# Mutating a minibinder against PhnN

An asparagine in a loop stands out on this face of PhnN, the ribose 1,5-bisphosphate phosphokinase of Azotobacter vinelandii. The starting design, an 81-residue helical minibinder, gathers side chains around it. Nothing here has been measured: all structures and outcomes come from a model that predicts protein structure.

Target sequence: MGGRLIYLMGASGSGKDSLLEAVRERVLAAGGRIVRRVVTRSPEAVGEDALGVSPERFEQLLAEGAFALHWRANGLAYGIPRQIDDWLVDGRDVLINGSRGHLAAARRRYPELCAVLLTVEPQVLRQRLLARGRETIEEIEARLARNARLPLDGEDCQRLDNSASLAQTAEALLRLIRKRACA

Starting binder: SKLEQGQEYLLRVVREYLGEDAYRAYRRKVRAARTLREKERVARQMFRAIAQVAPDSNLDDIISFLRHEFGISEGFLYSKN

Predicted complex (target, then binder):
């Protein structure tokens, strides 16, 4: 009938952007689509997970009905292009980089969306943060404690472990997409 | 000037999570900060105030945006004054 919306979530450091890049060619070859968020930030900002527009441009797009989903958070505005509705009607699976905070509203519009939470074992995350060398030990422990407090009570959320190789996680995501693992 | 742009962003986030009274109070502090060290202190104060109330997933996005757009590191945000 229709395609599925795959709503990928993950904390900072979970490897979400790398995962999306790792699966891009195979998703496209299977007829799926990966969609970037429109965000009110500089178009020159580095970041392949979003398309930056001015606040004025965002308001124009909003008034034109350009977004399937849109929300405001963190001093910013976010939009998902309405084009995803055309792809979903055509039977194409669509992957988006989603936020946990907007998941409930997204489910109301897309009741059959597949929510995927990308996770990393705390010990692995600790080692990745240490290897980056940007934070003190105290800062790393504060971040790990904060991540441990994130809600994990999404009953319809598929968990995807990214503690091992990126290639293994990419294969797991592709299998999830093919099998329609969400209820 | 990137620090100043980061301060303006943090003011918008303060307004969102802490309300208009907090926004006006921090705006006065931003306007009064003259030295680099004073500006840094006000930015950290705003971030800490936001961190007490923002959901942890939203805080991750705020941290990433500060780093990406303004070069304001996680180490800076969590450093002791």

That asparagine is target Asn74. Binder helix 1 meets it with Tyr9, Val13, Glu16 and Tyr17, and helix 4 with Asn58 and Ile62. Farther out, binder carboxylates pair with target Arg41, Arg143, Arg146 and Arg149. Each mutant is made from the running best and compared with it.

## Ile62→Leu

Ile62→Leu comes out slightly ahead in the prediction. Both isomers rest against target Asn74 from helix 4, but the backbone of binder Asn58 now also hydrogen-bonds to Asn74. Moving the side chain's branch point may let the helix settle more comfortably. Leu62 is carried forward.

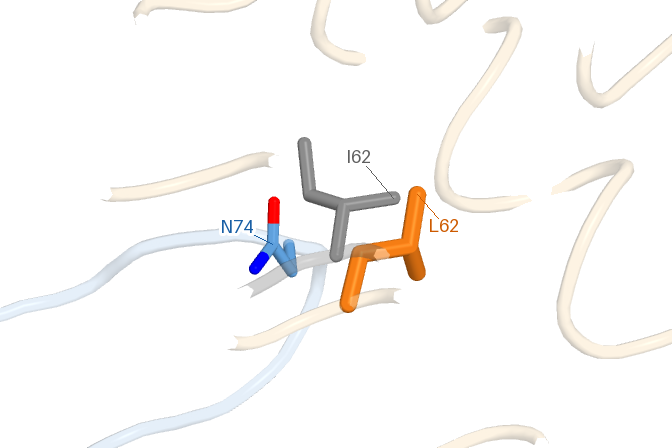
Ile62→Leu beside target Asn74, with the old side chain in gray, the new one in orange and the target in blue. The close-ups each come from a single predicted structure, whose polar contacts are dashed; a bond that most other predictions lack is treated as absent in the text.

## Asn58→Lys

Asn58→Lys underperforms badly in silico. The backbone at this helix 4 position hydrogen-bonds to target Asn74 in the running best, whereas the mutant cannot be placed reliably. A long, positive side chain may be hard to accommodate here. Asn58 stays.

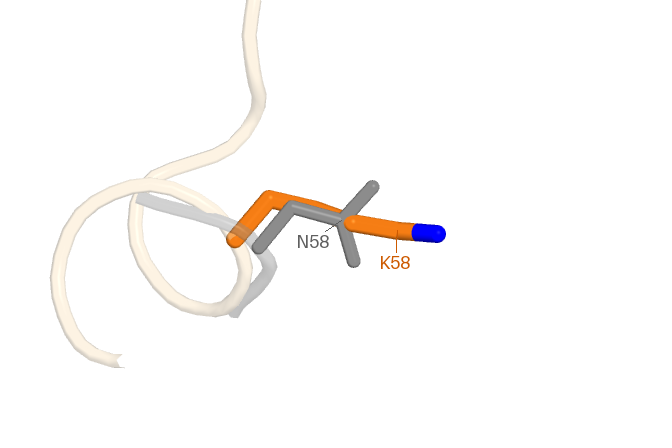
Asn58→Lys, with the old binder laid onto the new pose and no target residue near enough to draw.

## Glu16→Asn

Predicted binding is essentially unchanged by Glu16→Asn. From helix 1, the glutamate lies against target Ala73 and Asn74 and hydrogen-bonds to the backbone of Asn74 and Gly75. The shorter asparagine only grazes that loop.

The binder shifts, and its Val13 and Leu62 leave Asn74, while its Lys2 pairs with target Glu48 and its Gln5 reaches target Glu44 and Val46. These gains may offset the losses. The running best keeps Glu16.

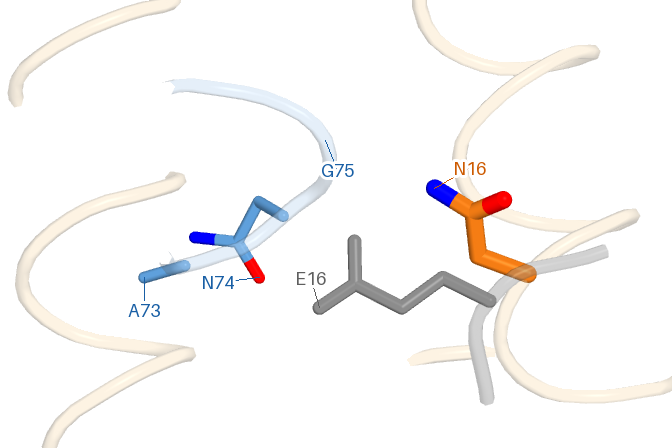
Glu16→Asn with target Ala73, Asn74 and Gly75.

## Glu16→Val

Glu16→Val is predicted to diminish binding sharply. Valine's side chain cannot replace the glutamate's hydrogen bonds to the target loop, and no dependable pose emerges. Since asparagine is tolerated, the position seems to need polarity more than charge, though valine's branching may also strain the helix. The mutation is dropped.

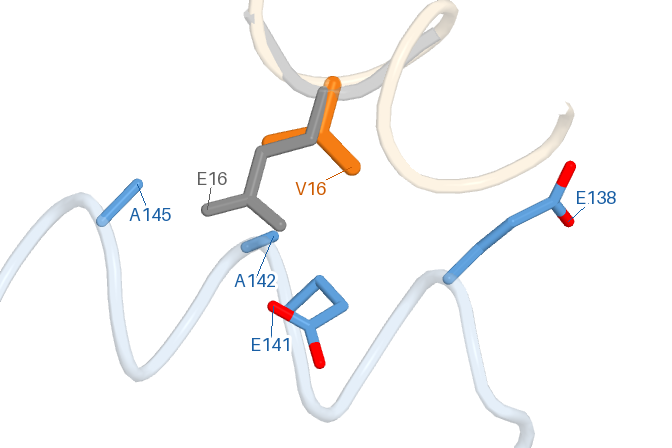
Glu16→Val with target Glu138, Glu141, Ala142 and Ala145, the old binder overlaid on the new pose.

## Asn58→Tyr

Asn58→Tyr comes out far behind in the prediction. Where asparagine allows a backbone hydrogen bond to target Asn74, tyrosine leaves the binder's placement uncertain. Tyrosine is neutral, so bulk is a likelier link to the lysine result than charge. Asn58 is retained.

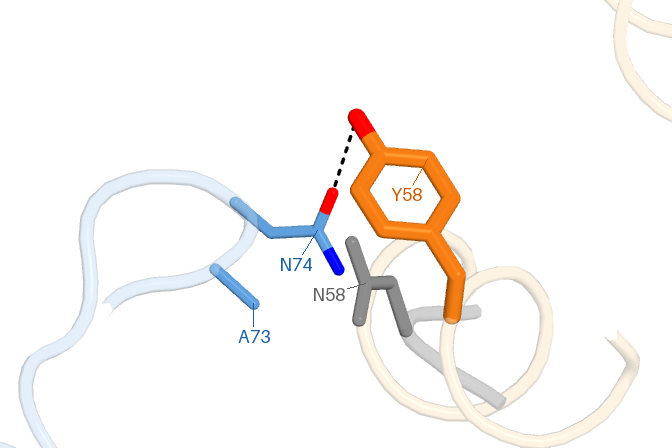
Asn58→Tyr with target Ala73 and Asn74.

## Asp61→Tyr

Asp61→Tyr is predicted to be very harmful. This helix 4 aspartate only brushes target Asn74, yet the mutant has no trustworthy pose. So faint a contact does not explain the result; lost negative charge or added bulk may matter. Asp61 remains.

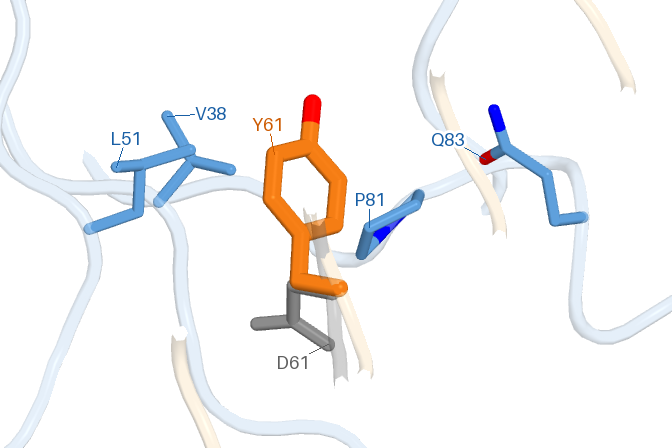
Asp61→Tyr with target Val38, Leu51, Pro81 and Gln83, the old binder laid onto the new pose.

## Ser57→Asp

Ser57→Asp is predicted to boost binding greatly. The serine, on helix 4, hardly reaches target Arg100 and Gly101. Aspartate nestles against Ser99 and Arg100, hydrogen-bonds to the Arg100 backbone and forms a salt bridge with its side chain. A carboxylate probably suits this loop because it can both accept a hydrogen bond and complement the positive charge.

The pose also shifts. Binder Arg48 pairs with target Glu139, and binder Asp56 replaces Glu74 as the partner of target Arg143. Asp57 joins Leu62 in the running best.

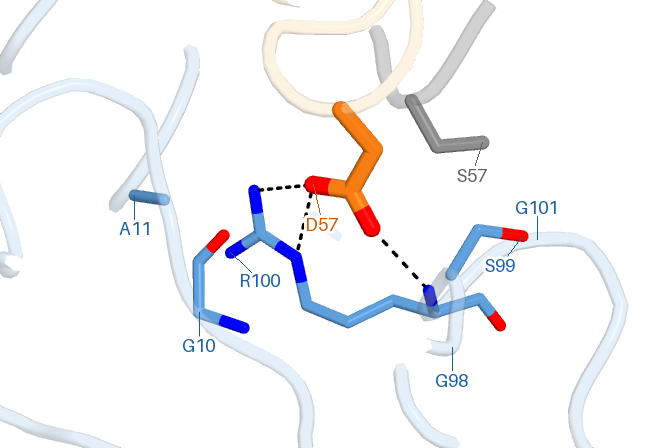
Ser57→Asp with target Gly10, Ala11, Gly98, Ser99, Arg100 and Gly101.

## Tyr9→Ser

With Tyr9→Ser, predicted binding is much reduced. The helix 1 tyrosine leans on target Asn74 and hydrogen-bonds to its backbone, while serine makes no lasting contact. Serine keeps a hydroxyl but presumably lacks the ring's reach and surface. New contacts elsewhere, including binder Asp56 with target Arg100, evidently do not compensate. Tyr9 stays.

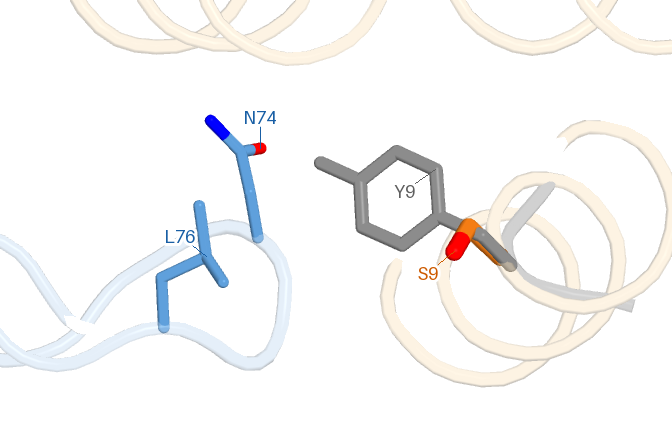
Tyr9→Ser with target Asn74 and Leu76.

## Asn58→Arg

Asn58→Arg underperforms by a wide margin in silico. The backbone hydrogen bond to target Asn74 survives, and arginine adds contact with Ala73. However, the binder moves, separating its Glu16 from target Ala73 and its Arg48 from target Glu139. Lysine, tyrosine and arginine are all larger than asparagine, which suggests limited room in the favored pose. The running best is unchanged.

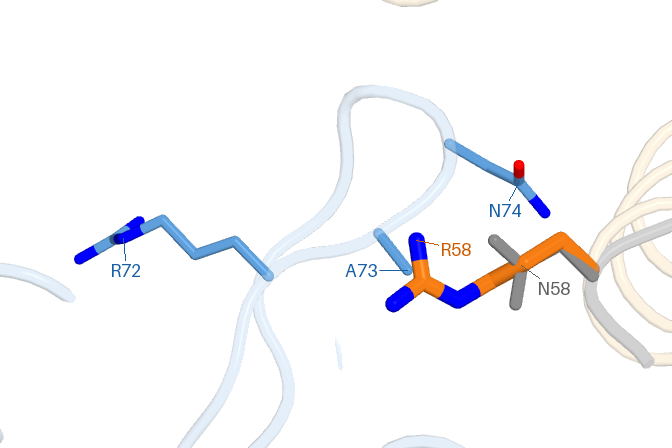
Asn58→Arg with target Arg72, Ala73 and Asn74, the old binder overlaid on the new pose.

## His68→Lys

His68→Lys comes out behind in the prediction. The helix 4 histidine sits against target Ala45 and Val46 and hydrogen-bonds to the Val46 backbone. Lysine bonds to Val46 through its own backbone and gains a salt bridge with target Asp49, but brings its positive charge near target Arg41. That repulsion, along with a shift that parts binder Arg48 from target Glu139, may outweigh the new pairing. His68 is kept.

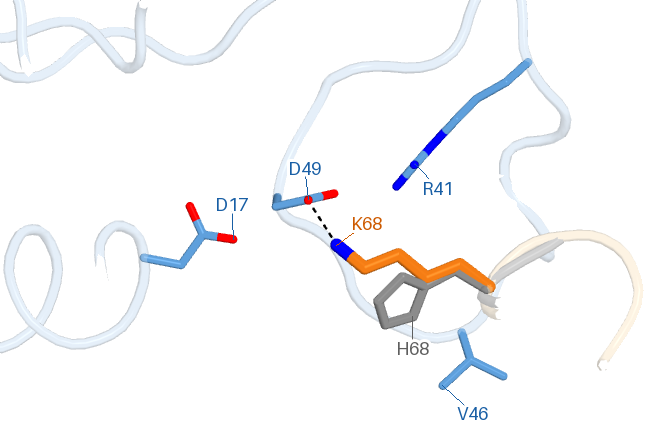
His68→Lys with target Asp17, Arg41, Val46 and Asp49, the old binder laid onto the new pose.

## Asp60→His

Asp60→His is predicted to diminish binding. From helix 4, aspartate touches and hydrogen-bonds to target Ser12; histidine bonds to target Asp17 instead. Nearby, binder Asp56 gains a bond to the Ser12 backbone but loses target Arg143 and Asn147. A small carboxylate may fit the Ser12 loop better than a ring does. Asp60 stays.

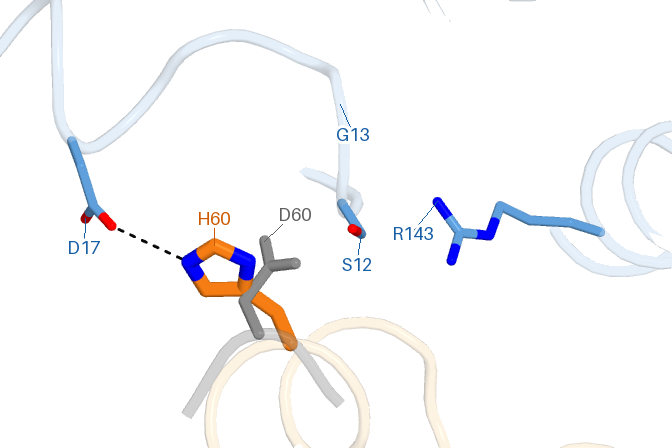
Asp60→His with target Ser12, Gly13, Asp17 and Arg143.

## Asp61→Val

Predicted binding is greatly reduced by Asp61→Val. In the current running best, Asp61 forms a salt bridge with target Arg37, whereas the mutant finds no convincing placement. Valine and tyrosine differ widely in size but both remove the carboxylate, so negative charge is probably what matters. The mutation is set aside.

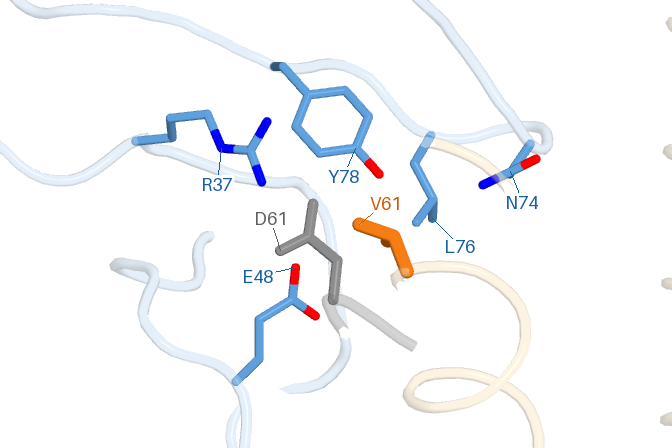
Asp61→Val with target Arg37, Glu48, Asn74, Leu76 and Tyr78.

## Tyr78→Gln

The Tyr78→Gln mutant underperforms in silico. On binder helix 5, tyrosine lies against target Arg134 and Glu135; glutamine touches Ala142 instead. The pose changes, breaking the salt bridges from binder Arg48 to target Glu139 and from binder Asp56 to target Arg143. The broad ring may help hold this end of the binder in position. Tyr78 is retained.

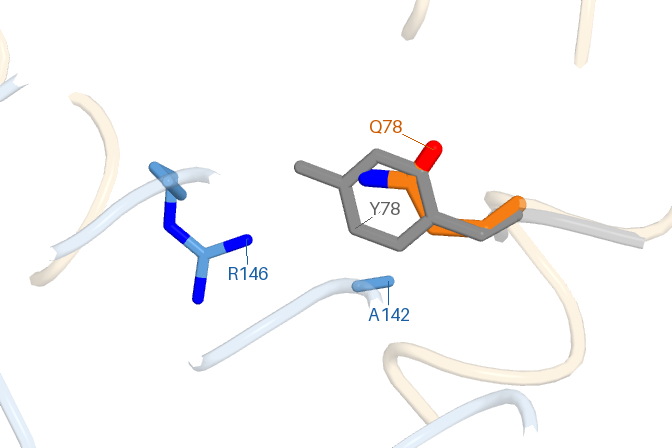
Tyr78→Gln with target Ala142 and Arg146, the old binder overlaid on the new pose.

## Phe65→His

Phe65→His is predicted to be helpful. The helix 4 phenylalanine rests on target Arg41 and Leu76. Histidine preserves that packing and adds a hydrogen bond to Arg41, which plausibly explains the gain: a neutral imidazole offers an acceptor nitrogen that phenylalanine lacks. Binder Asp56 loses its packing against target Arg143 and its bond to Asn147, so those contacts appear dispensable. His65 is carried forward.

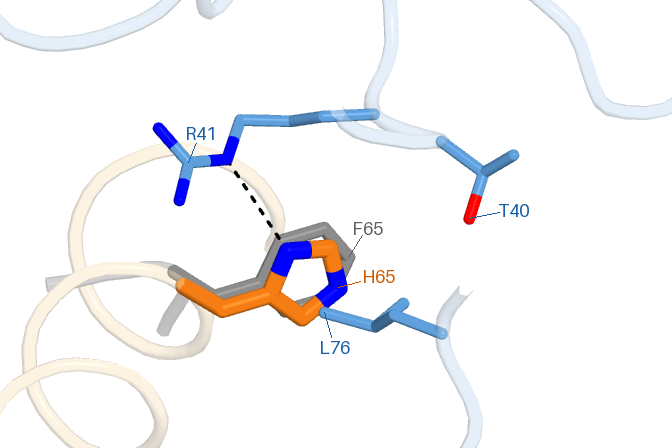
Phe65→His with target Thr40, Arg41 and Leu76.

## Ser57→Asp + Ile62→Leu + Phe65→His

The best design overall combines these three mutations. It far outperforms the starting binder in silico, and its interface is predicted with confidence.

Final binder: SKLEQGQEYLLRVVREYLGEDAYRAYRRKVRAARTLREKERVARQMFRAIAQVAPDDNLDDLISHLRHEFGISEGFLYSKN

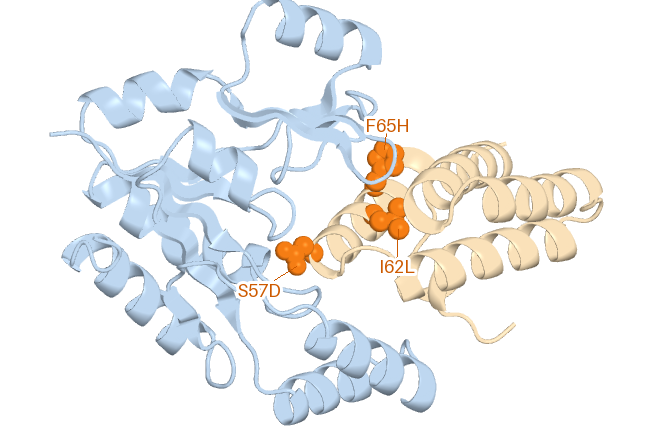
The whole final complex, with the target in pale blue, the binder in pale orange and the side chains that differ from the start as orange spheres.

## What PhnN wants from a binder

Around target Asn74, the predictions favor packing combined with hydrogen bonds to the loop's backbone. On the binder, that means a far-reaching tyrosine at position 9, a polar residue at 16, a compact asparagine at 58 and, by a slight margin, leucine at 62. Val13 and Tyr17 also contact Asn74 but are untested.

Along helix 4, the predictions favor small acidic side chains: Asp57 for target Arg100, Asp60 for target Ser12 and Asp61 for target Arg37. Rings with polar groups are preferred farther along the binder, with His65 and His68 beside target Arg41, and Tyr78 against target Arg134 and Glu135.

The predicted liabilities on the binder are larger residues at 58, valine at 16, loss of the carboxylate at 60 or 61, smaller polar replacements for the tyrosines at 9 and 78, and lysine at 68, where its charge approaches an arginine on the target.